Biochemist: A methionine stands out at this site on human spectrin beta chain, non-erythrocytic 5 (SPTBN5): it sits on a helix, while the rest of the site lies in strands and loops. The binder is a nanobody, numbered sequentially rather than by an antibody scheme.

The target sequence is: TPTMEGSLEFKQHLLPGGRQPSSSSWDSCRGNLQGSSLSLFLDERMAAEKVASIALLDLTGARCERLRGRHGRKHTFSLRLTSGAEILFAAPSEEQAESWWRALGSTAA

The starting nanobody is: EVQVVESGGGLVQPGGSLRLSCAASGFTFSNYDYAMGWYRQAPGNQHERVAIITSGGSTNYPDSVKGRFTISRDNAKNTGYLQMNSLKSEDTAVYYCATRVDYTFPGIWDYWGQGTQVTVSS

Predicted complex (target, then binder):
């Protein structure tokens, strides 16, 4: 059973090495946090089948910060990976954003 | 340095077909497990995911293009493709290729191209 799962929007803010992507916008996914790994799937069907994840993120050493509605969304947080990559996430509600932030913060430490 | 470059865009009539290419340089697809995605942006709209192919070969498409577009890759040629059939005016957009090359958890997408224009007009 995952530590946390649910619908999220994500946006790749920085690439590895802290580089700016050529194009970036919000996209939808289903997040699944299990252990120290965060899996992102394109939809609920793919998440349930555990196939075709678009990312498997190791959270060891990562930093997770609440952003309070930056970048065109209200319930946001960021995940900064040791690679220098930074992904922004938006949850459907403030309560869910807080839950993700707490779960990711306890895992990343 | 790693780059990906899109090509194959152009002007086409409704119902027509185009094949977009995403050529990689600075790394070799056959030496890495990788994923590739195609995104598009029409004037006045946000970017939209059009197709993704995972390292395991699974694909995903939104309903707006499912059945008409096919993503594929050719590791020997360091090139990915988006076959676009039965094109409609609403497919008019700049199409961007994104790749994920390193699976030691660097991020979602590692590299993006600069885009290629597709225009579908009667």
């Amino acid at each position: 059973t995952p530590t946390m799962e649910g619908s999220l929007e994500f946006k790749q803010h920085l690439l590895p090495g802290g580089r700016q992507p050529s194009s970036s916008s919000w996209d939808s996914c289903r997040g699944n946090l299990q252990g120290s790994s965060l899996s992102l799937f394109l939809d609920e069907r793919m998440a349930a089948e555990k196939v075709a994840s678009i990312a498997l993120l190791d959270l060891t050493g990562a930093r997770c910060e609440r952003l309070r509605g930056r970048h065109g969304r209200k319930h946001t947080f960021s995940l900064r990976l040791t690679s220098g990559a930074e992904i922004l996430f938006a949850a459907p509600s403030e309560e869910q954003a807080e839950s993700w932030w707490r779960a990711l913060g306890s895992t990343a430490a | 340095e790693v780059q990906v470059v899109e090509s194959g865009g152009g002007l086409v009539q409704p119902g027509g077909s185009l094949r977009l290419s995403c050529a990689a340089s600075g790394f070799t697809f056959s030496n890495y497990d990788y994923a590739m995605g195609w995104y598009r942006q029409a004037p006045g709209n946000q970017h939209e995911r059009v197709a993704i192919i995972t390292s395991g070969g699974s694909t995903n498409y939104p309903d707006s293009v499912k059945g008409r577009f096919t993503i594929s890759r050719d590791n020997a040629k360091n090139t990915g493709y988006l076959q676009m059939n039965s094109l409609k005016s609403e497919d008019t957009a700049v199409y961007y290729c994104a790749t994920r090359v390193d699976y030691t958890f660097p991020g979602i997408w590692d590299y993006w191209g600069q885009g290629t224009q597709v225009t579908v007009s009667s």

Structural biologist: Every structure and binding effect here is a model's prediction, and none is an experimental finding. Each design is made from, and compared with, the best so far, which I call the reference.

Biochemist: What does P106S/G107F do in the nanobody's CDR3 loop?

Structural biologist: It is predicted to bind just as poorly as the start. Neither sequence has a dependable position on the target, so there are no contacts to compare, and the start remains the reference.

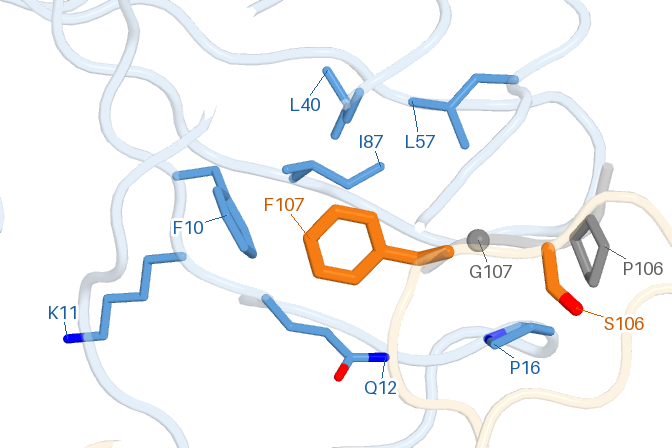
P106S/G107F near target F10, Q12, P16 and L57, with old side chains gray, new ones orange and target residues blue. Each close-up shows one of several predicted models, with close polar atoms joined by dashes; the text counts only contacts that most of the models share.

Biochemist: And P106H alone?

Structural biologist: That design is predicted to bind far better and becomes the reference. The nanobody now settles into a defined position, with H106 resting against S83 in a target loop and hydrogen-bonding to it through its own backbone. Proline restricts the backbone, so replacing it may let CDR3 fit. That did not suffice in P106S/G107F, which suggests that histidine adds something, that F107 interferes, or both.

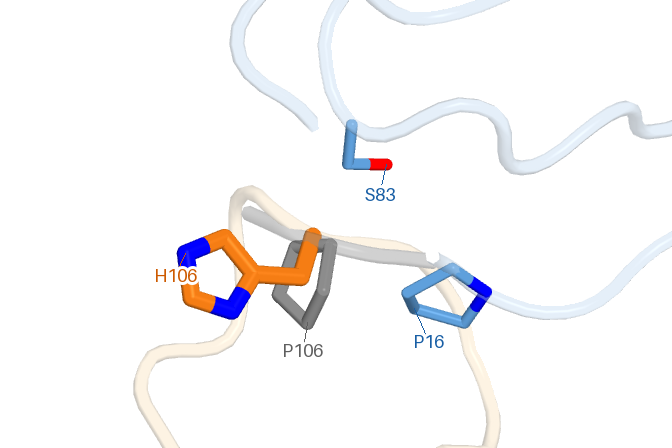
P106H beside target P16 and S83.

Biochemist: How does R100Y/H106S fare, with both mutations in CDR3?

Structural biologist: The calculation strongly disfavors it. In the reference, binder R100 hydrogen-bonds to the backbone of target I54 and H106 engages target S83; now the nanobody cannot be placed reliably. Tyrosine may be unable to reproduce the bond made by the long, flexible arginine, but either mutation could be responsible.

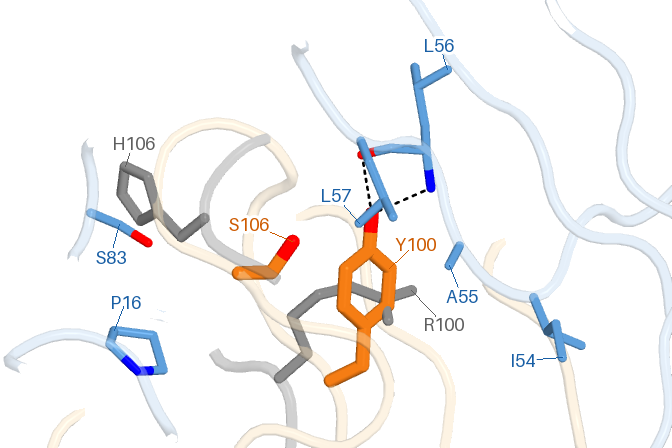
R100Y/H106S with target P16, I54, A55 and S83.

Biochemist: What about N60Y/H106S, which brings in CDR2?

Structural biologist: It is less likely to bind, by the model. Binder N60 lies against target L42, whereas Y60 meets target M46 and V51 instead. S106 keeps the backbone hydrogen bond to target S83 but loses histidine's packing there. Either shift could account for the decline.

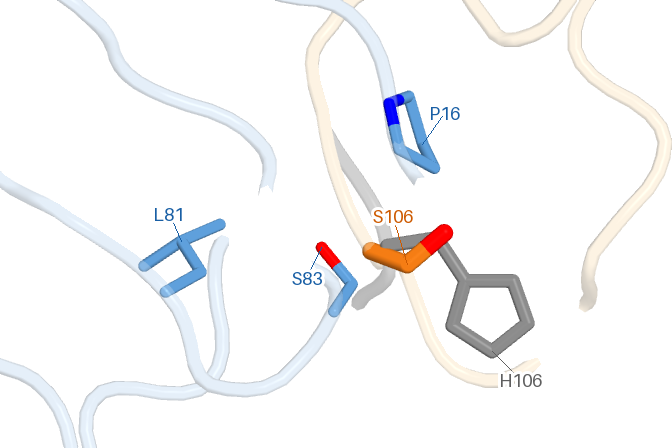
The H106S mutation with target P16, L81 and S83.

Biochemist: And T54S/S58E/H106S?

Structural biologist: This one is predicted to bind far worse. In the reference's CDR2, T54 sits against target A52 and S58 grazes it; the mutant has no convincing placement. Losing threonine's methyl group, adding a charge beside a nonpolar residue and removing the histidine are all plausible costs, which this design cannot separate.

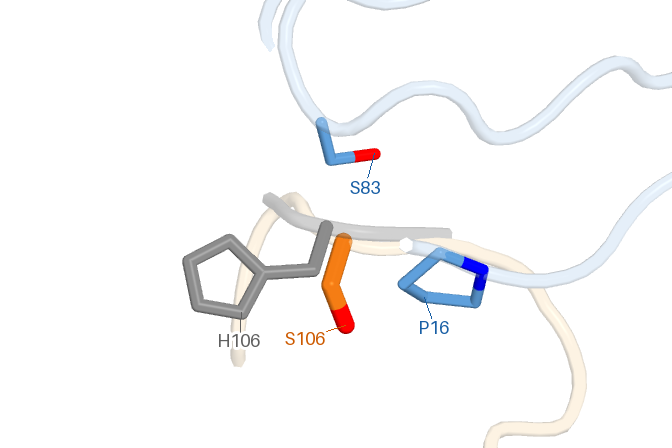
The H106S mutation near target P16 and S83.

Biochemist: What happens with T54Y?

Structural biologist: The calculation favors it, and the reference now carries Y54 and H106. Where threonine meets only target A52, tyrosine also reaches target I54 and the helix methionine, M46. Its broad ring probably helps by covering more of this nonpolar patch.

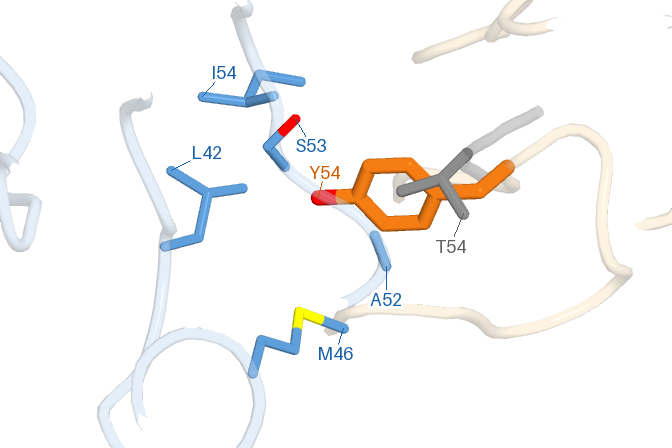
T54Y among target L42, M46, A52 and I54.

Biochemist: From there, what does Y54T/V101P/H106S give?

Structural biologist: A design much less likely to bind, by the model. Restoring threonine gives up target M46 and I54, undoing the previous gain. Binder position 101 has no lasting target contact as valine or proline, and S106 retains histidine's contacts in this reference, with target P16 and S83. Proline might distort CDR3, but the contacts do not show why either CDR3 mutation would hurt.

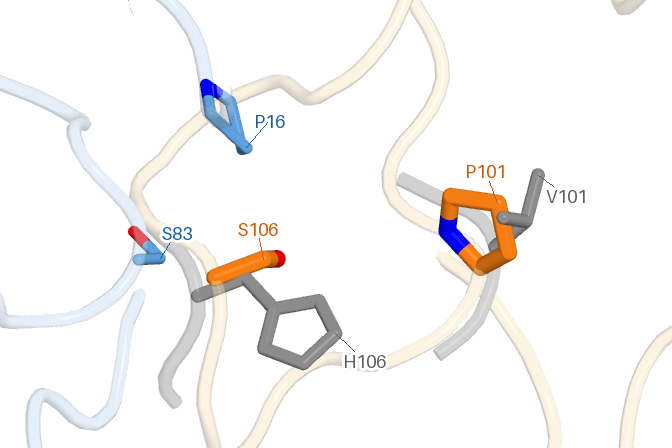
V101P/H106S with target P16 and S83.

Biochemist: How about Y54T/H106S/W109L?

Structural biologist: It is heavily disfavored by the calculation, and no reliable complex emerges. In the reference, W109 of CDR3 leans on target I54 and makes a backbone hydrogen bond to target Q12. Leucine offers less surface and may support the loop less well, although the other mutations could share the blame.

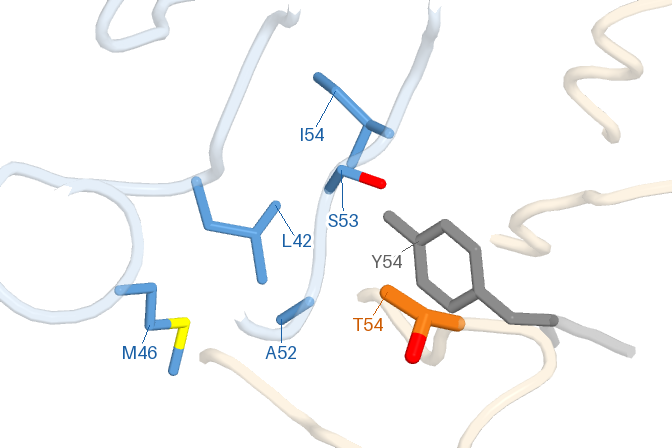
The Y54T mutation beside target M46, A52 and I54.

Biochemist: And Y54T/Y103F/H106S?

Structural biologist: It is predicted to bind far worse. In CDR3, F103 touches target L56 just as tyrosine does. However, T54 retains only target A52, and S106 loses the hydrogen bond to target S83, merely brushing that region. Elsewhere, binder R49 moves from target L42 to D27, and binder I108 gains target L40, while binder F105 and W109 lose their packing against target D58 and I54, respectively. That suggests a wider rearrangement, which I cannot assign to the missing hydroxyl at 103.

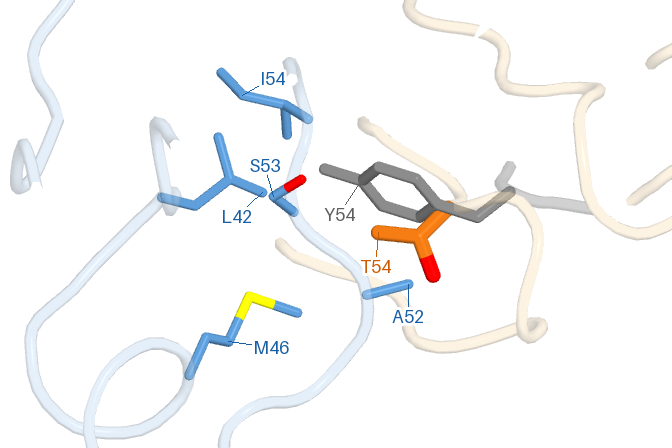
The Y54T mutation with target L42, M46, A52 and I54.

Biochemist: What does the model make of Y54T/S58D/H106S?

Structural biologist: It finds the design much less likely to bind. Binder D58 sits more firmly against target A52 than serine does, and framework H47 picks up target S24 and S25. Yet the tyrosine's reach to target M46 and I54 is gone, as is the hydrogen bond from position 106 to target S83. The added contacts apparently do not compensate.

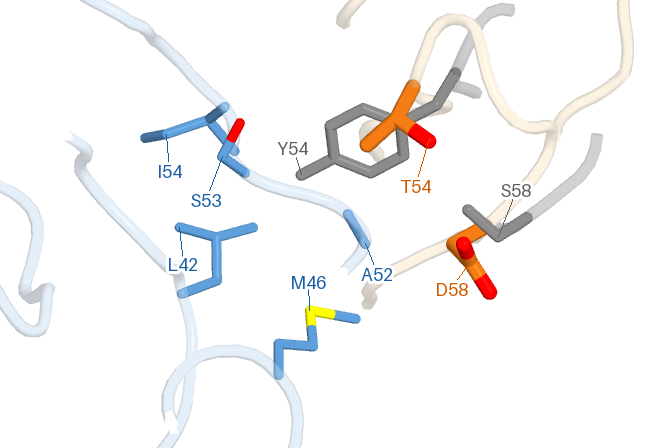
Y54T/S58D near target M46, A52, S53 and I54.

Biochemist: What about Y54I/Y103T?

Structural biologist: It is predicted to bind about as well, so the reference stays. The binder's new isoleucine covers target A52 and I54 but misses M46, and T103 lets go of target L56. Meanwhile, binder F105 gains a backbone-to-backbone hydrogen bond with target D58, H106 settles against target S83, and binder R49 trades target L42 for D27. These gains may offset the losses; neither aromatic ring seems indispensable.

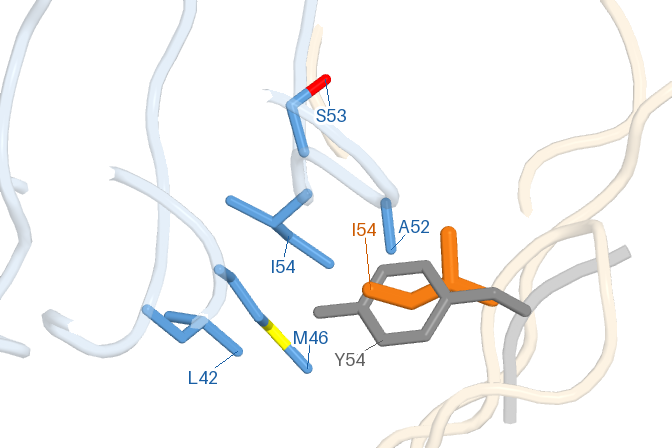
The Y54I mutation beside target M46, A52 and I54.

Biochemist: And Y54V/G107A?

Structural biologist: This design is more likely to bind, by the model, so V54 and A107 join H106 in the reference. Valine touches only target A52. In CDR3, where glycine skims target Q12, A55, L57, L81 and A85, alanine rests against target P16. Binder I108 also gains target I54 and A55, and F105 pairs its backbone with that of target D58. Alanine's methyl group may fill a small space and steady the loop, though neither mutation appears alone to establish the credit.

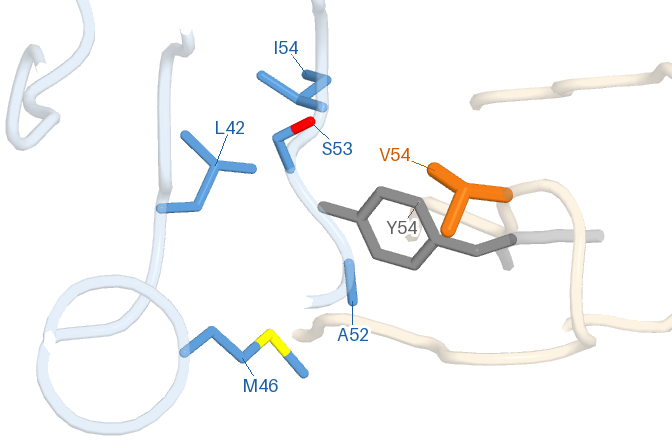
The Y54V mutation among target M46, A52 and I54.

Biochemist: What does I52T do in CDR2?

Structural biologist: The calculation neither favors nor disfavors it appreciably, and the reference keeps I52. Both side chains lie against target I54, perhaps because threonine retains a branched shape and a methyl group. Other contacts shuffle: binder Y39 gains target S25, V54 gains target I54, and F105 adds a backbone hydrogen bond with target L56, while binder H47 loses its bond to target S25 and I108 leaves target I54.

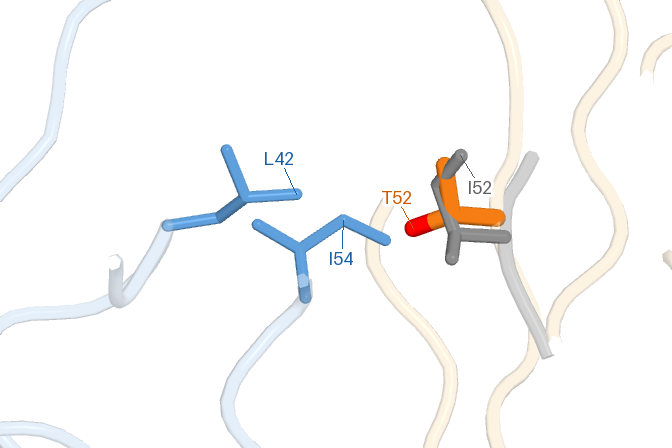
I52T with target L42 and I54.

Biochemist: How does S58Y/H106R fare?

Structural biologist: It is about equally likely to bind, by the model, and is not carried forward. Binder S58 only grazes target M46 and A52, whereas Y58 presses against them and target D43, hydrogen-bonding to the aspartate. R106 keeps the backbone bond to target S83 and lies against that serine instead of target D58. Binder I52 loses target I54. Gains and losses may cancel, and arginine appears tolerable at 106, at least alongside Y58.

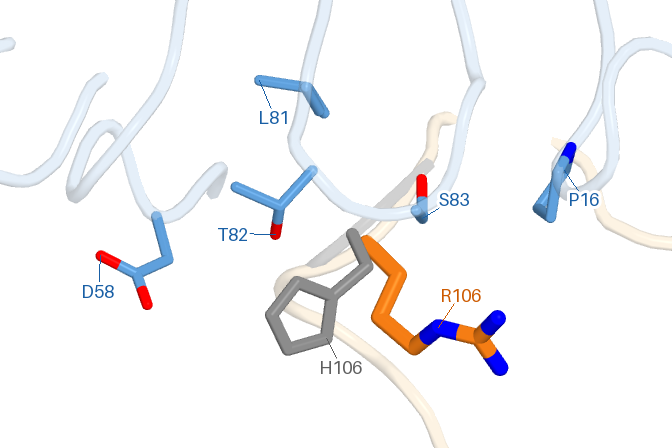
The H106R mutation near target P16, D58 and S83.

Biochemist: Which design is best overall?

Structural biologist: The one carrying T54V/P106H/G107A relative to the start. It is predicted to bind far better than the starting nanobody, with a confidently modelled interface.

Its sequence is: EVQVVESGGGLVQPGGSLRLSCAASGFTFSNYDYAMGWYRQAPGNQHERVAIIVSGGSTNYPDSVKGRFTISRDNAKNTGYLQMNSLKSEDTAVYYCATRVDYTFHAIWDYWGQGTQVTVSS

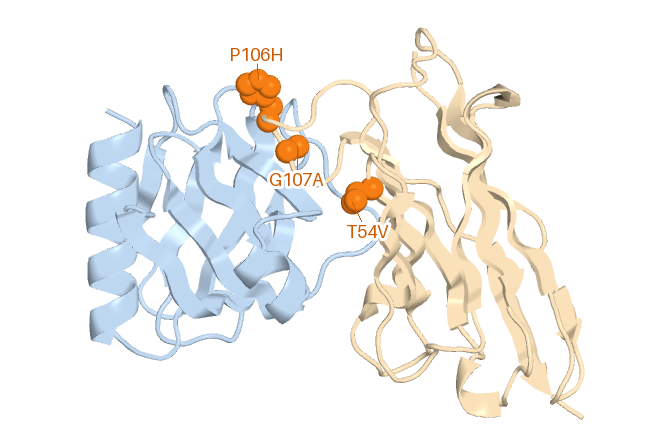
The whole final complex, with the target pale blue, the binder pale orange and the T54V/P106H/G107A side chains as orange spheres.

Biochemist: So what does this target want from a binder?

Structural biologist: The predictions favor a CDR3 that combines nonpolar packing with backbone hydrogen bonds. Binder I108 nestles among target F10, L40, I54, A55 and I87, and binder F105 covers target L56. The loop's backbone bonds to target Q12, R19, D58 and S83, while its R100 side chain reaches the backbone of target I54. The favored loop has histidine at 106, with arginine a possible substitute, and a small alanine at 107.

In CDR2, the predictions favor a hydrophobic side chain at 54, facing target A52: tyrosine beats threonine, and isoleucine or valine serves in combination with other mutations. Binder position 52 accepts isoleucine or threonine. The framework also takes part, although no mutation probes it: R49 forms a salt bridge with target D27, and binder H47, Y96 and W112 meet the target loop around S23.

The calculation argues against proline at binder 106 and a return to threonine at 54. Every design with S106 also fares poorly, but always with other mutations, so the warning covers those combinations, including ones with R100Y, V101P or W109L. Extra contacts alone do not ensure better predicted binding; the favored designs keep CDR3 seated while CDR2 covers the nonpolar patch.